# Mutating an antibody Fv against a Nocardia CSD domain-containing protein

The site on this Nocardia CSD domain-containing protein posed a mixed chemical problem. Its strands exposed aromatic side chains among acidic and basic residues, so a binder had to cover a greasy surface while accommodating the charges around it.

Target sequence: MAKTTTAQQTESYGTVVWFDAAKGFGFIAPVDRRSIPVFVEFSNIELPGYRTLVAGQAVTFVRSFGRNGVEATRVRPITPG

Starting Fv: VH: EVQLQQSGAELVRPGALVKLSCKASGFTYNLPFIHWVKQRPEQGLELIGWIYAGRGVTIYDPKFQDKASITADTSSNTAYLQLSSLTSEDTAVYYCARYYGAYISYWGQGTTLTVSS VL: DIKMTQSPSSMSASLGESVTITCKASRDIGNAVSWYQQKPWKSPKTLIYYNDYLEDGVPSRFSGSGSGQDYSLTISSLESDDTATYYCLQTKTKLPTFGSGTKLELK

A model of the two together, with the target as the first chain:
Amino acid sequence: MAKTTTAQQTESYGTVVWFDAAKGFGFIAPVDRRSIPVFVEFSNIELPGYRTLVAGQAVTFVRSFGRNGVEATRVRPITPG
Amino acid sequence: EVQLQQSGAELVRPGALVKLSCKASGFTYNLPFIHWVKQRPEQGLELIGWIYAGRGVTIYDPKFQDKASITADTSSNTAYLQLSSLTSEDTAVYYCARYYGAYISYWGQGTTLTVSS
Amino acid sequence: DIKMTQSPSSMSASLGESVTITCKASRDIGNAVSWYQQKPWKSPKTLIYYNDYLEDGVPSRFSGSGSGQDYSLTISSLESDDTATYYCLQTKTKLPTFGSGTKLELK
Repeated sequence: MAKTTTAQQTESYGTVVWFDAAKGFGFIAPVDRRSIPVFVEFSNIELPGYRTLVAGQAVTFVRSFGRNGVEATRVRPITPG
Repeated sequence: EVQLQQSGAELVRPGALVKLSCKASGFTYNLPFIHWVKQRPEQGLELIGWIYAGRGVTIYDPKFQDKASITADTSSNTAYLQLSSLTSEDTAVYYCARYYGAYISYWGQGTTLTVSS
Repeated sequence: DIKMTQSPSSMSASLGESVTITCKASRDIGNAVSWYQQKPWKSPKTLIYYNDYLEDGVPSRFSGSGSGQDYSLTISSLESDDTATYYCLQTKTKLPTFGSGTKLELK
């Protein structure tokens, strides 16, 4: 039975510090310089197809509790307009 | 209460293999990121590598790639550092440490390894 | 690999003085630096994370500062208990690296 967190967190903006595409995880630096980098796992990347990020990529995300404490969820790349 | 409890001191001969342990307790989540750090007598701190225990994924400093093997057992919340082909250069204190939010938040008490003929 | 060049390697200072320890990264590390204190025969203790945030329980006379490639730990109003070796650590990349350490003695 799946456990669902119903609490909605404020969407945050950040920049990918690094992401290891082969290993499927990395860290996002929030645009708020007082916030520490947040862990992201590939399963939390909302992309069709291969779920990966690259260093310097702008993203939106939500902070949530995960297997290793606070992590980034609903991670979405921002497409420059 | 969060603790990292490391295994006891080891005295071993050159060429041997040793496995050091680091048991995490007091965490409300799966075994976290665990770093292993080497400190030779009167020397600085060197990262050996680290493990993302939830997936068993490891990153090693290239200097230790052929020396060290990091593993974890999530059922016991224990991380391990295995060192092979021991020489006197491996005589050191070895720390495990919890990596959280891009910094080390907790340190184990250290395990002294002495490699002696 | 990011090299962290820490200086000085050692220093002496008097009670009540202020000292500054520096780390220079070989590339911009975007505030991804933390500072650790280690007393003889003890595990390291976290002082500062993400450049300038104090770890809980650390006195405010410890402070971190810097940006880009250049970072500093400042210890004001030195007390005898501050005799230790201090290390910086960069975590900008997936392979963190320590500075070589600064041994501080109070005289």

All structures and binding outcomes were computed with a model, and none was measured. Numbering runs sequentially along each chain. Binder residues are marked VH or VL, and unmarked residues belong to the target. Each mutant was built on and compared with the baseline, the best design up to that point.

## VL p.Asn31Ala and VL p.Asp52Gln

Computed binding stayed about level with VL p.Asn31Ala and VL p.Asp52Gln, and neither was kept. The asparagine had only grazed target Arg33, and the aspartate and both replacements had no stable partner, so little was apparently at stake.

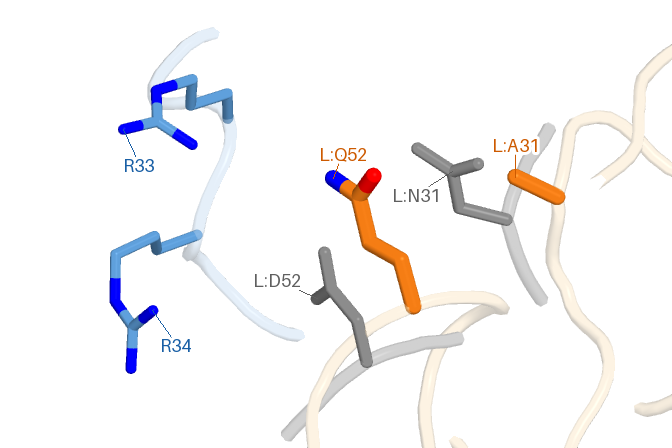
VL p.Asn31Ala and VL p.Asp52Gln near Arg33 and Arg34, with old side chains gray, new ones orange and target residues blue. Throughout, dashed lines are the polar contacts of just the one model drawn; the text goes by what most predictions agree on, which may be fewer bonds.

## VL p.Tyr50Gln

VL p.Tyr50Gln improved the modelled interface and entered the baseline. The tyrosine had rested against Ile36 and Pro37, whereas glutamine made a backbone hydrogen bond with Arg33, suggesting that a flexible polar group suited this loop. Other contacts rearranged too, including a new salt bridge from VH Arg55 to Glu71.

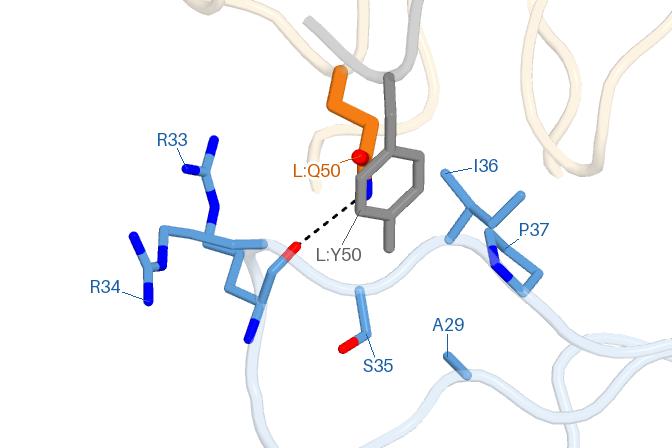
VL p.Tyr50Gln beside the target loop from Arg33 to Pro37.

## VH p.Arg55Tyr and VL p.Lys94Phe

Combining VH p.Arg55Tyr with VL p.Lys94Phe sent computed binding sharply down. The arginine had formed salt bridges with Glu41 and Glu71, and the lysine with Asp20. Neutral rings cannot supply that pairing, a likely explanation, although the mutant could not be placed reliably on the target.

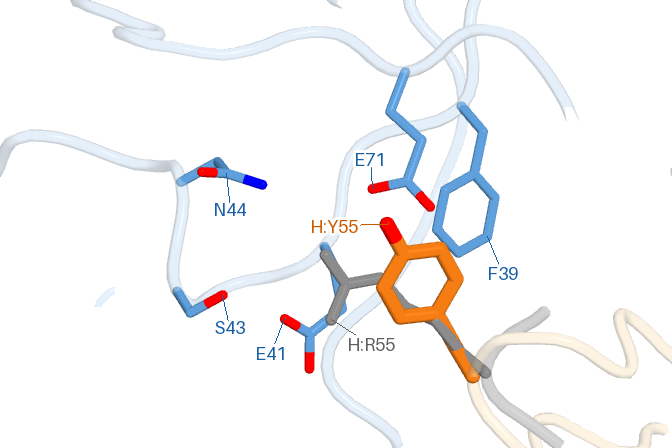
VH p.Arg55Tyr overlaid on the earlier pose, near Phe39, Glu41 and Glu71.

## VH p.Tyr29Met

VH p.Tyr29Met was comparable by the score and was not adopted. Tyrosine had lain against Asn68 and Gly69, while methionine found no lasting contact, which suggested that this packing contributed little.

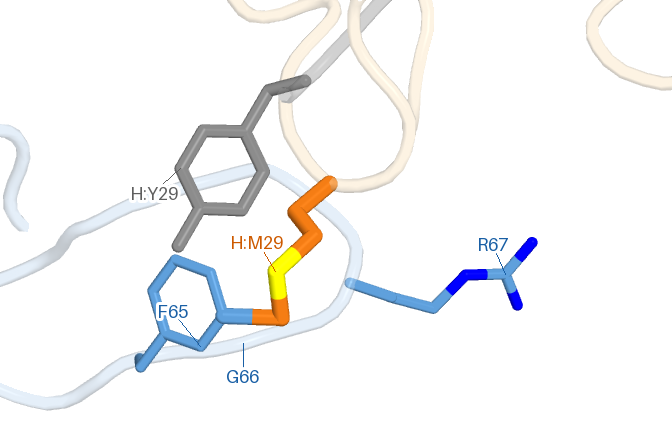
VH p.Tyr29Met near Phe65, Gly66 and Arg67, with the old binder overlaid on the new pose.

## VH p.Tyr52Met and VL p.Gln50Val

The modelled interface deteriorated with VH p.Tyr52Met and VL p.Gln50Val. Methionine still met Phe39 but lacked the tyrosine's hydrogen bond to Glu71, and valine gave up the backbone hydrogen bond with Arg33. Either polar loss could have been responsible.

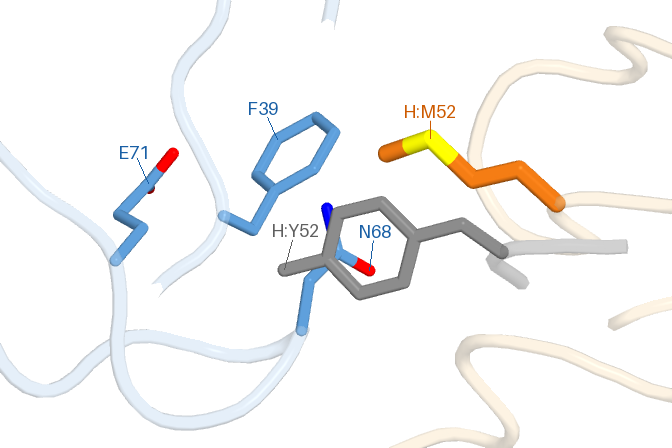
VH p.Tyr52Met with Phe39, Asn68 and Glu71.

## VH p.Arg55Val

On its own, VH p.Arg55Val was inferior by the score. Arginine had contacted Phe39 and paired with Glu41 and Glu71, but the short valine scarcely reached Glu41. VH Tyr52 also lost its hydrogen bond to Glu71. This acidic patch seemed to favor a long, positive side chain.

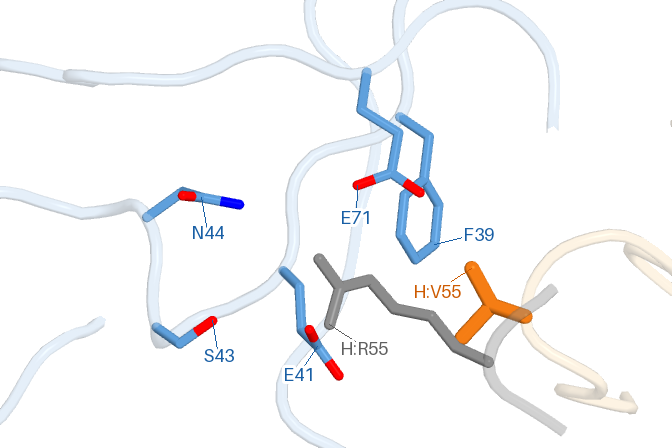
VH p.Arg55Val with Phe39, Glu41 and Glu71.

## VH p.Gly101Met

Computed binding went down with VH p.Gly101Met. Glycine had brushed Phe27 and Pro37; methionine settled against Ile36, while VL Lys94 lost its packing against Asp20. These contacts did not clearly explain the decline, though the loop may have needed glycine's small size or flexibility.

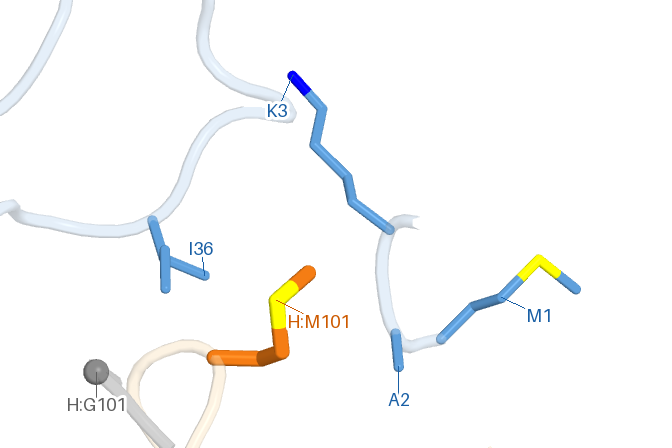
VH p.Gly101Met near Met1, Ala2, Lys3 and Ile36, with the old binder overlaid on the new pose.

## VH p.Arg55Leu and VL p.Tyr53Gly

The mutant carrying VH p.Arg55Leu and VL p.Tyr53Gly was far inferior by the score and gave no dependable pose. Leucine lacked the charge that had engaged Glu41 and Glu71, and glycine removed the ring lying against Arg33 and Arg34. Two separate supports were probably weakened at once.

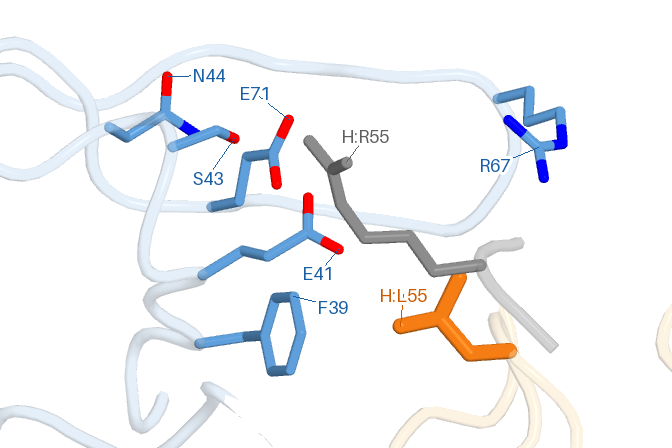
VH p.Arg55Leu with Phe39, Glu41, Arg67 and Glu71.

## VL p.Asn51Asp and VL p.Lys94Leu

With VL p.Asn51Asp and VL p.Lys94Leu, the modelled interface deteriorated severely, leaving the binder's placement uncertain. The asparagine had only skimmed Arg33, whereas the lysine had leaned on Trp18 and paired with Asp20. Losing lysine seemed the likelier cause, but it was not tested alone.

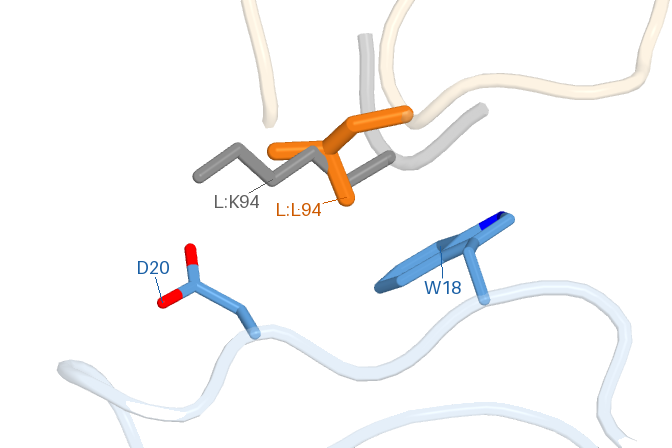
VL p.Lys94Leu beside Trp18 and Asp20.

## VH p.Arg55Tyr and VH p.Gly101Ser

Computed binding fell steeply for VH p.Arg55Tyr with VH p.Gly101Ser. Tyrosine removed the charge facing Glu41 and Glu71, and serine added a side chain near Phe27 and Pro37. No trustworthy pose emerged, and the share of each mutation remained unknown.

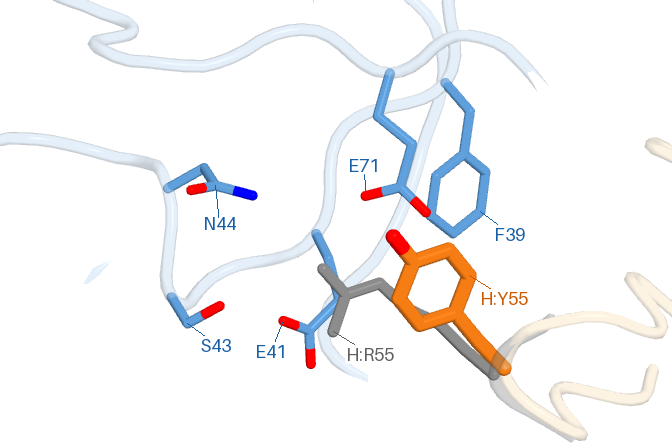
VH p.Arg55Tyr superimposed on the earlier pose, beside Phe39, Glu41 and Glu71.

## VH p.Phe33Lys and VH p.Tyr100Phe

Together, VH p.Phe33Lys and VH p.Tyr100Phe were inferior by the score. VH Phe33 had nestled against Phe27 and Phe39, while lysine hardly reached Phe27. Either ring at VH position 100 contacted Ile36, so placing a charge at the aromatic patch was the more plausible cost.

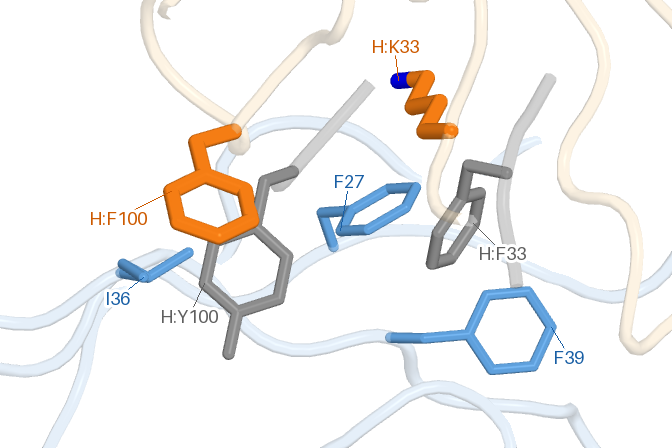
VH p.Phe33Lys and VH p.Tyr100Phe with Phe27, Ile36 and Phe39.

## VH p.Ala102Leu and VL p.Ala32Leu

Computed binding went up with VH p.Ala102Leu and VL p.Ala32Leu, and both joined VL Gln50 in the baseline. In CDR-H3, alanine had contacted only Pro37, but leucine also reached Val17 and Phe27. In CDR-L1, leucine brought a previously unengaged position onto Val17. The pair probably buried more of the target's hydrophobic face.

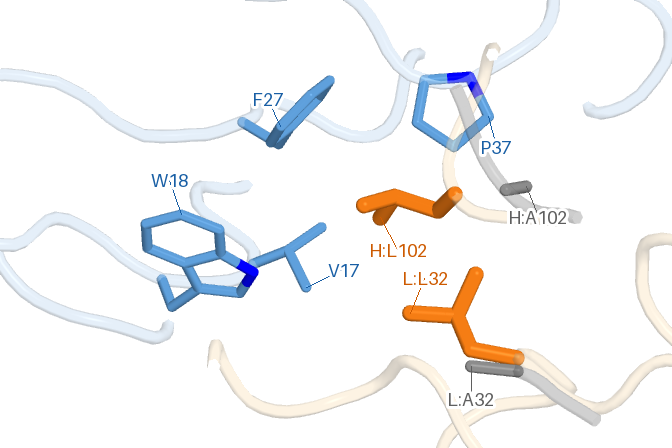
VH p.Ala102Leu and VL p.Ala32Leu with Val17, Trp18, Phe27 and Pro37.

## VL p.Gln50Glu and VL p.Tyr53Pro

VL p.Gln50Glu with VL p.Tyr53Pro made the modelled interface deteriorate greatly. Despite its complementary charge, glutamate did not keep glutamine's hold on Arg33. Proline retained the tyrosine's contact with Arg33 but not Arg34. The binder also shifted, rearranging the VH aromatic contacts, which suggested that CDR-L2 helped set its orientation.

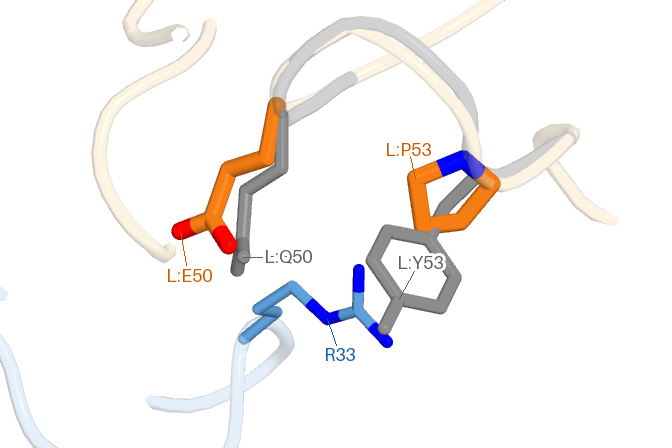
VL p.Gln50Glu and VL p.Tyr53Pro near Arg33, with the old binder overlaid on the new pose.

## VH p.Phe33Tyr and VL p.Tyr53Pro

Pairing VH p.Phe33Tyr with VL p.Tyr53Pro lowered computed binding. The new tyrosine preserved contact with Phe27 and Phe39, but proline let go of Arg33 and Arg34. Arg33 also lost its hydrogen bond with VL Gln50 and its salt bridge with VL Asp52, pointing to a disturbed CDR-L2.

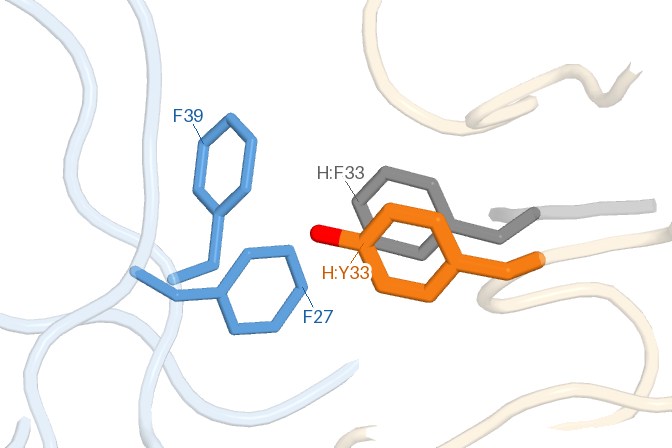
VH p.Phe33Tyr beside Phe27 and Phe39.

## VH p.Val57Ile and VH p.Tyr99Val

The mutant with VH p.Val57Ile and VH p.Tyr99Val was superior by the score and became the baseline. Isoleucine kept the packing against Lys23 and Phe25, while VH Val99 gave up a marginal contact with Phe27. Elsewhere, VH Tyr103 gained contact with Ile36 and Pro37, and VH Tyr29 with Asn68. The benefit may have been indirect and could not be assigned to either mutation.

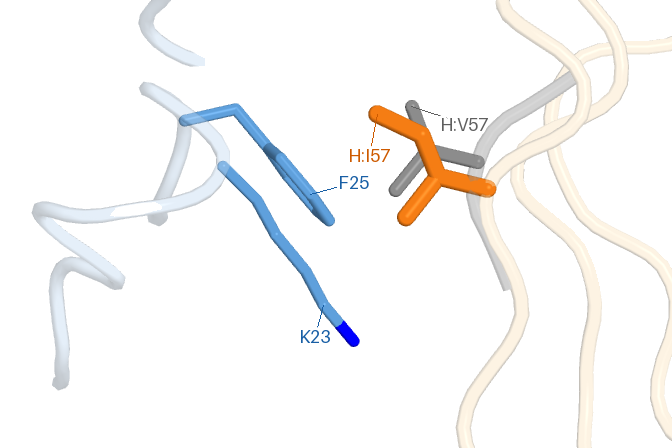
VH p.Val57Ile beside Lys23 and Phe25.

## VH p.Thr28Ile and VL p.Tyr53Asn

The modelled interface deteriorated after VH p.Thr28Ile and VL p.Tyr53Asn. Neither residue at VH position 28 engaged the target steadily. VL Tyr53 had lain along Arg33 and Arg34 and hydrogen-bonded to the Arg34 backbone, whereas asparagine merely grazed Arg33. That loss probably mattered, though VH Tyr52 also lost its hydrogen bond to Glu41.

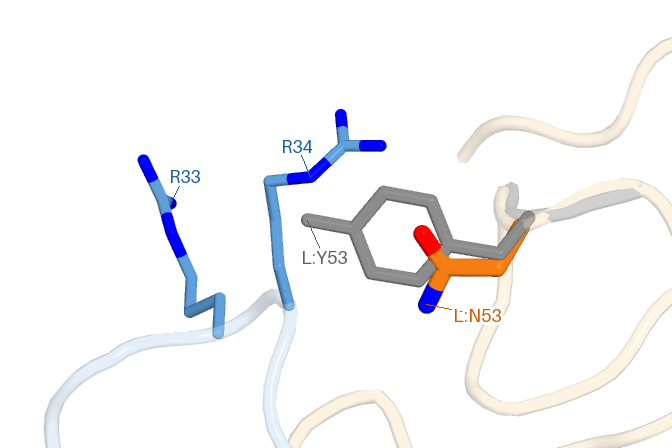
VL p.Tyr53Asn beside Arg33 and Arg34.

## The final design and the target's preferences

The best design carried VH p.Val57Ile, p.Tyr99Val and p.Ala102Leu, with VL p.Ala32Leu and p.Tyr50Gln. It was far superior to the start by the score, and its interface was predicted with moderate confidence.

Final Fv: VH: EVQLQQSGAELVRPGALVKLSCKASGFTYNLPFIHWVKQRPEQGLELIGWIYAGRGITIYDPKFQDKASITADTSSNTAYLQLSSLTSEDTAVYYCARVYGLYISYWGQGTTLTVSS VL: DIKMTQSPSSMSASLGESVTITCKASRDIGNLVSWYQQKPWKSPKTLIYQNDYLEDGVPSRFSGSGSGQDYSLTISSLESDDTATYYCLQTKTKLPTFGSGTKLELK

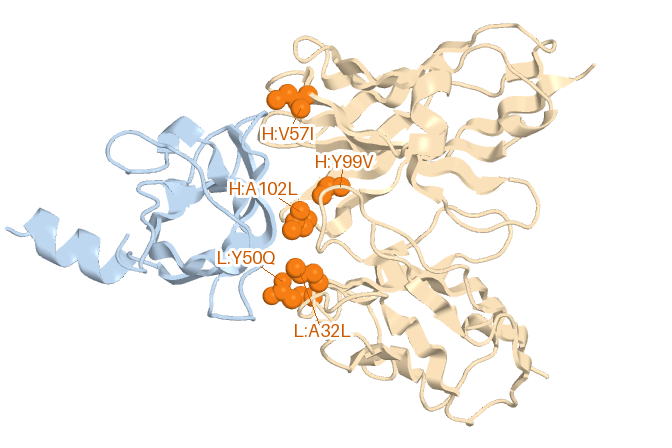
The final complex, with the target pale blue, the binder pale orange and side chains that differ from the start as orange spheres.

The predictions favored a hydrophobic center, with aromatic VH Phe33, VH Trp50 and VH Tyr52 covering Trp18, Phe25, Phe27 and Phe39. Larger aliphatic side chains extended it, with VH Leu102 and VL Leu32 at Val17, and VH Ile57 at Lys23 and Phe25. Around that center, they favored positive charges at VH Arg55 and VL Lys94, facing Glu41 and Asp20. The Arg33 loop was best served by neutral, hydrogen-bonding VL Gln50 and aromatic VL Tyr53.

The clearest changes to avoid, each tested singly, were trading VH Arg55 for a neutral residue and putting bulky methionine at VH Gly101. Predicted binding also fell whenever VL Lys94 or VL Tyr53 was replaced, or VH Phe33 or VH Tyr52 lost its ring, although that evidence came only from paired mutations.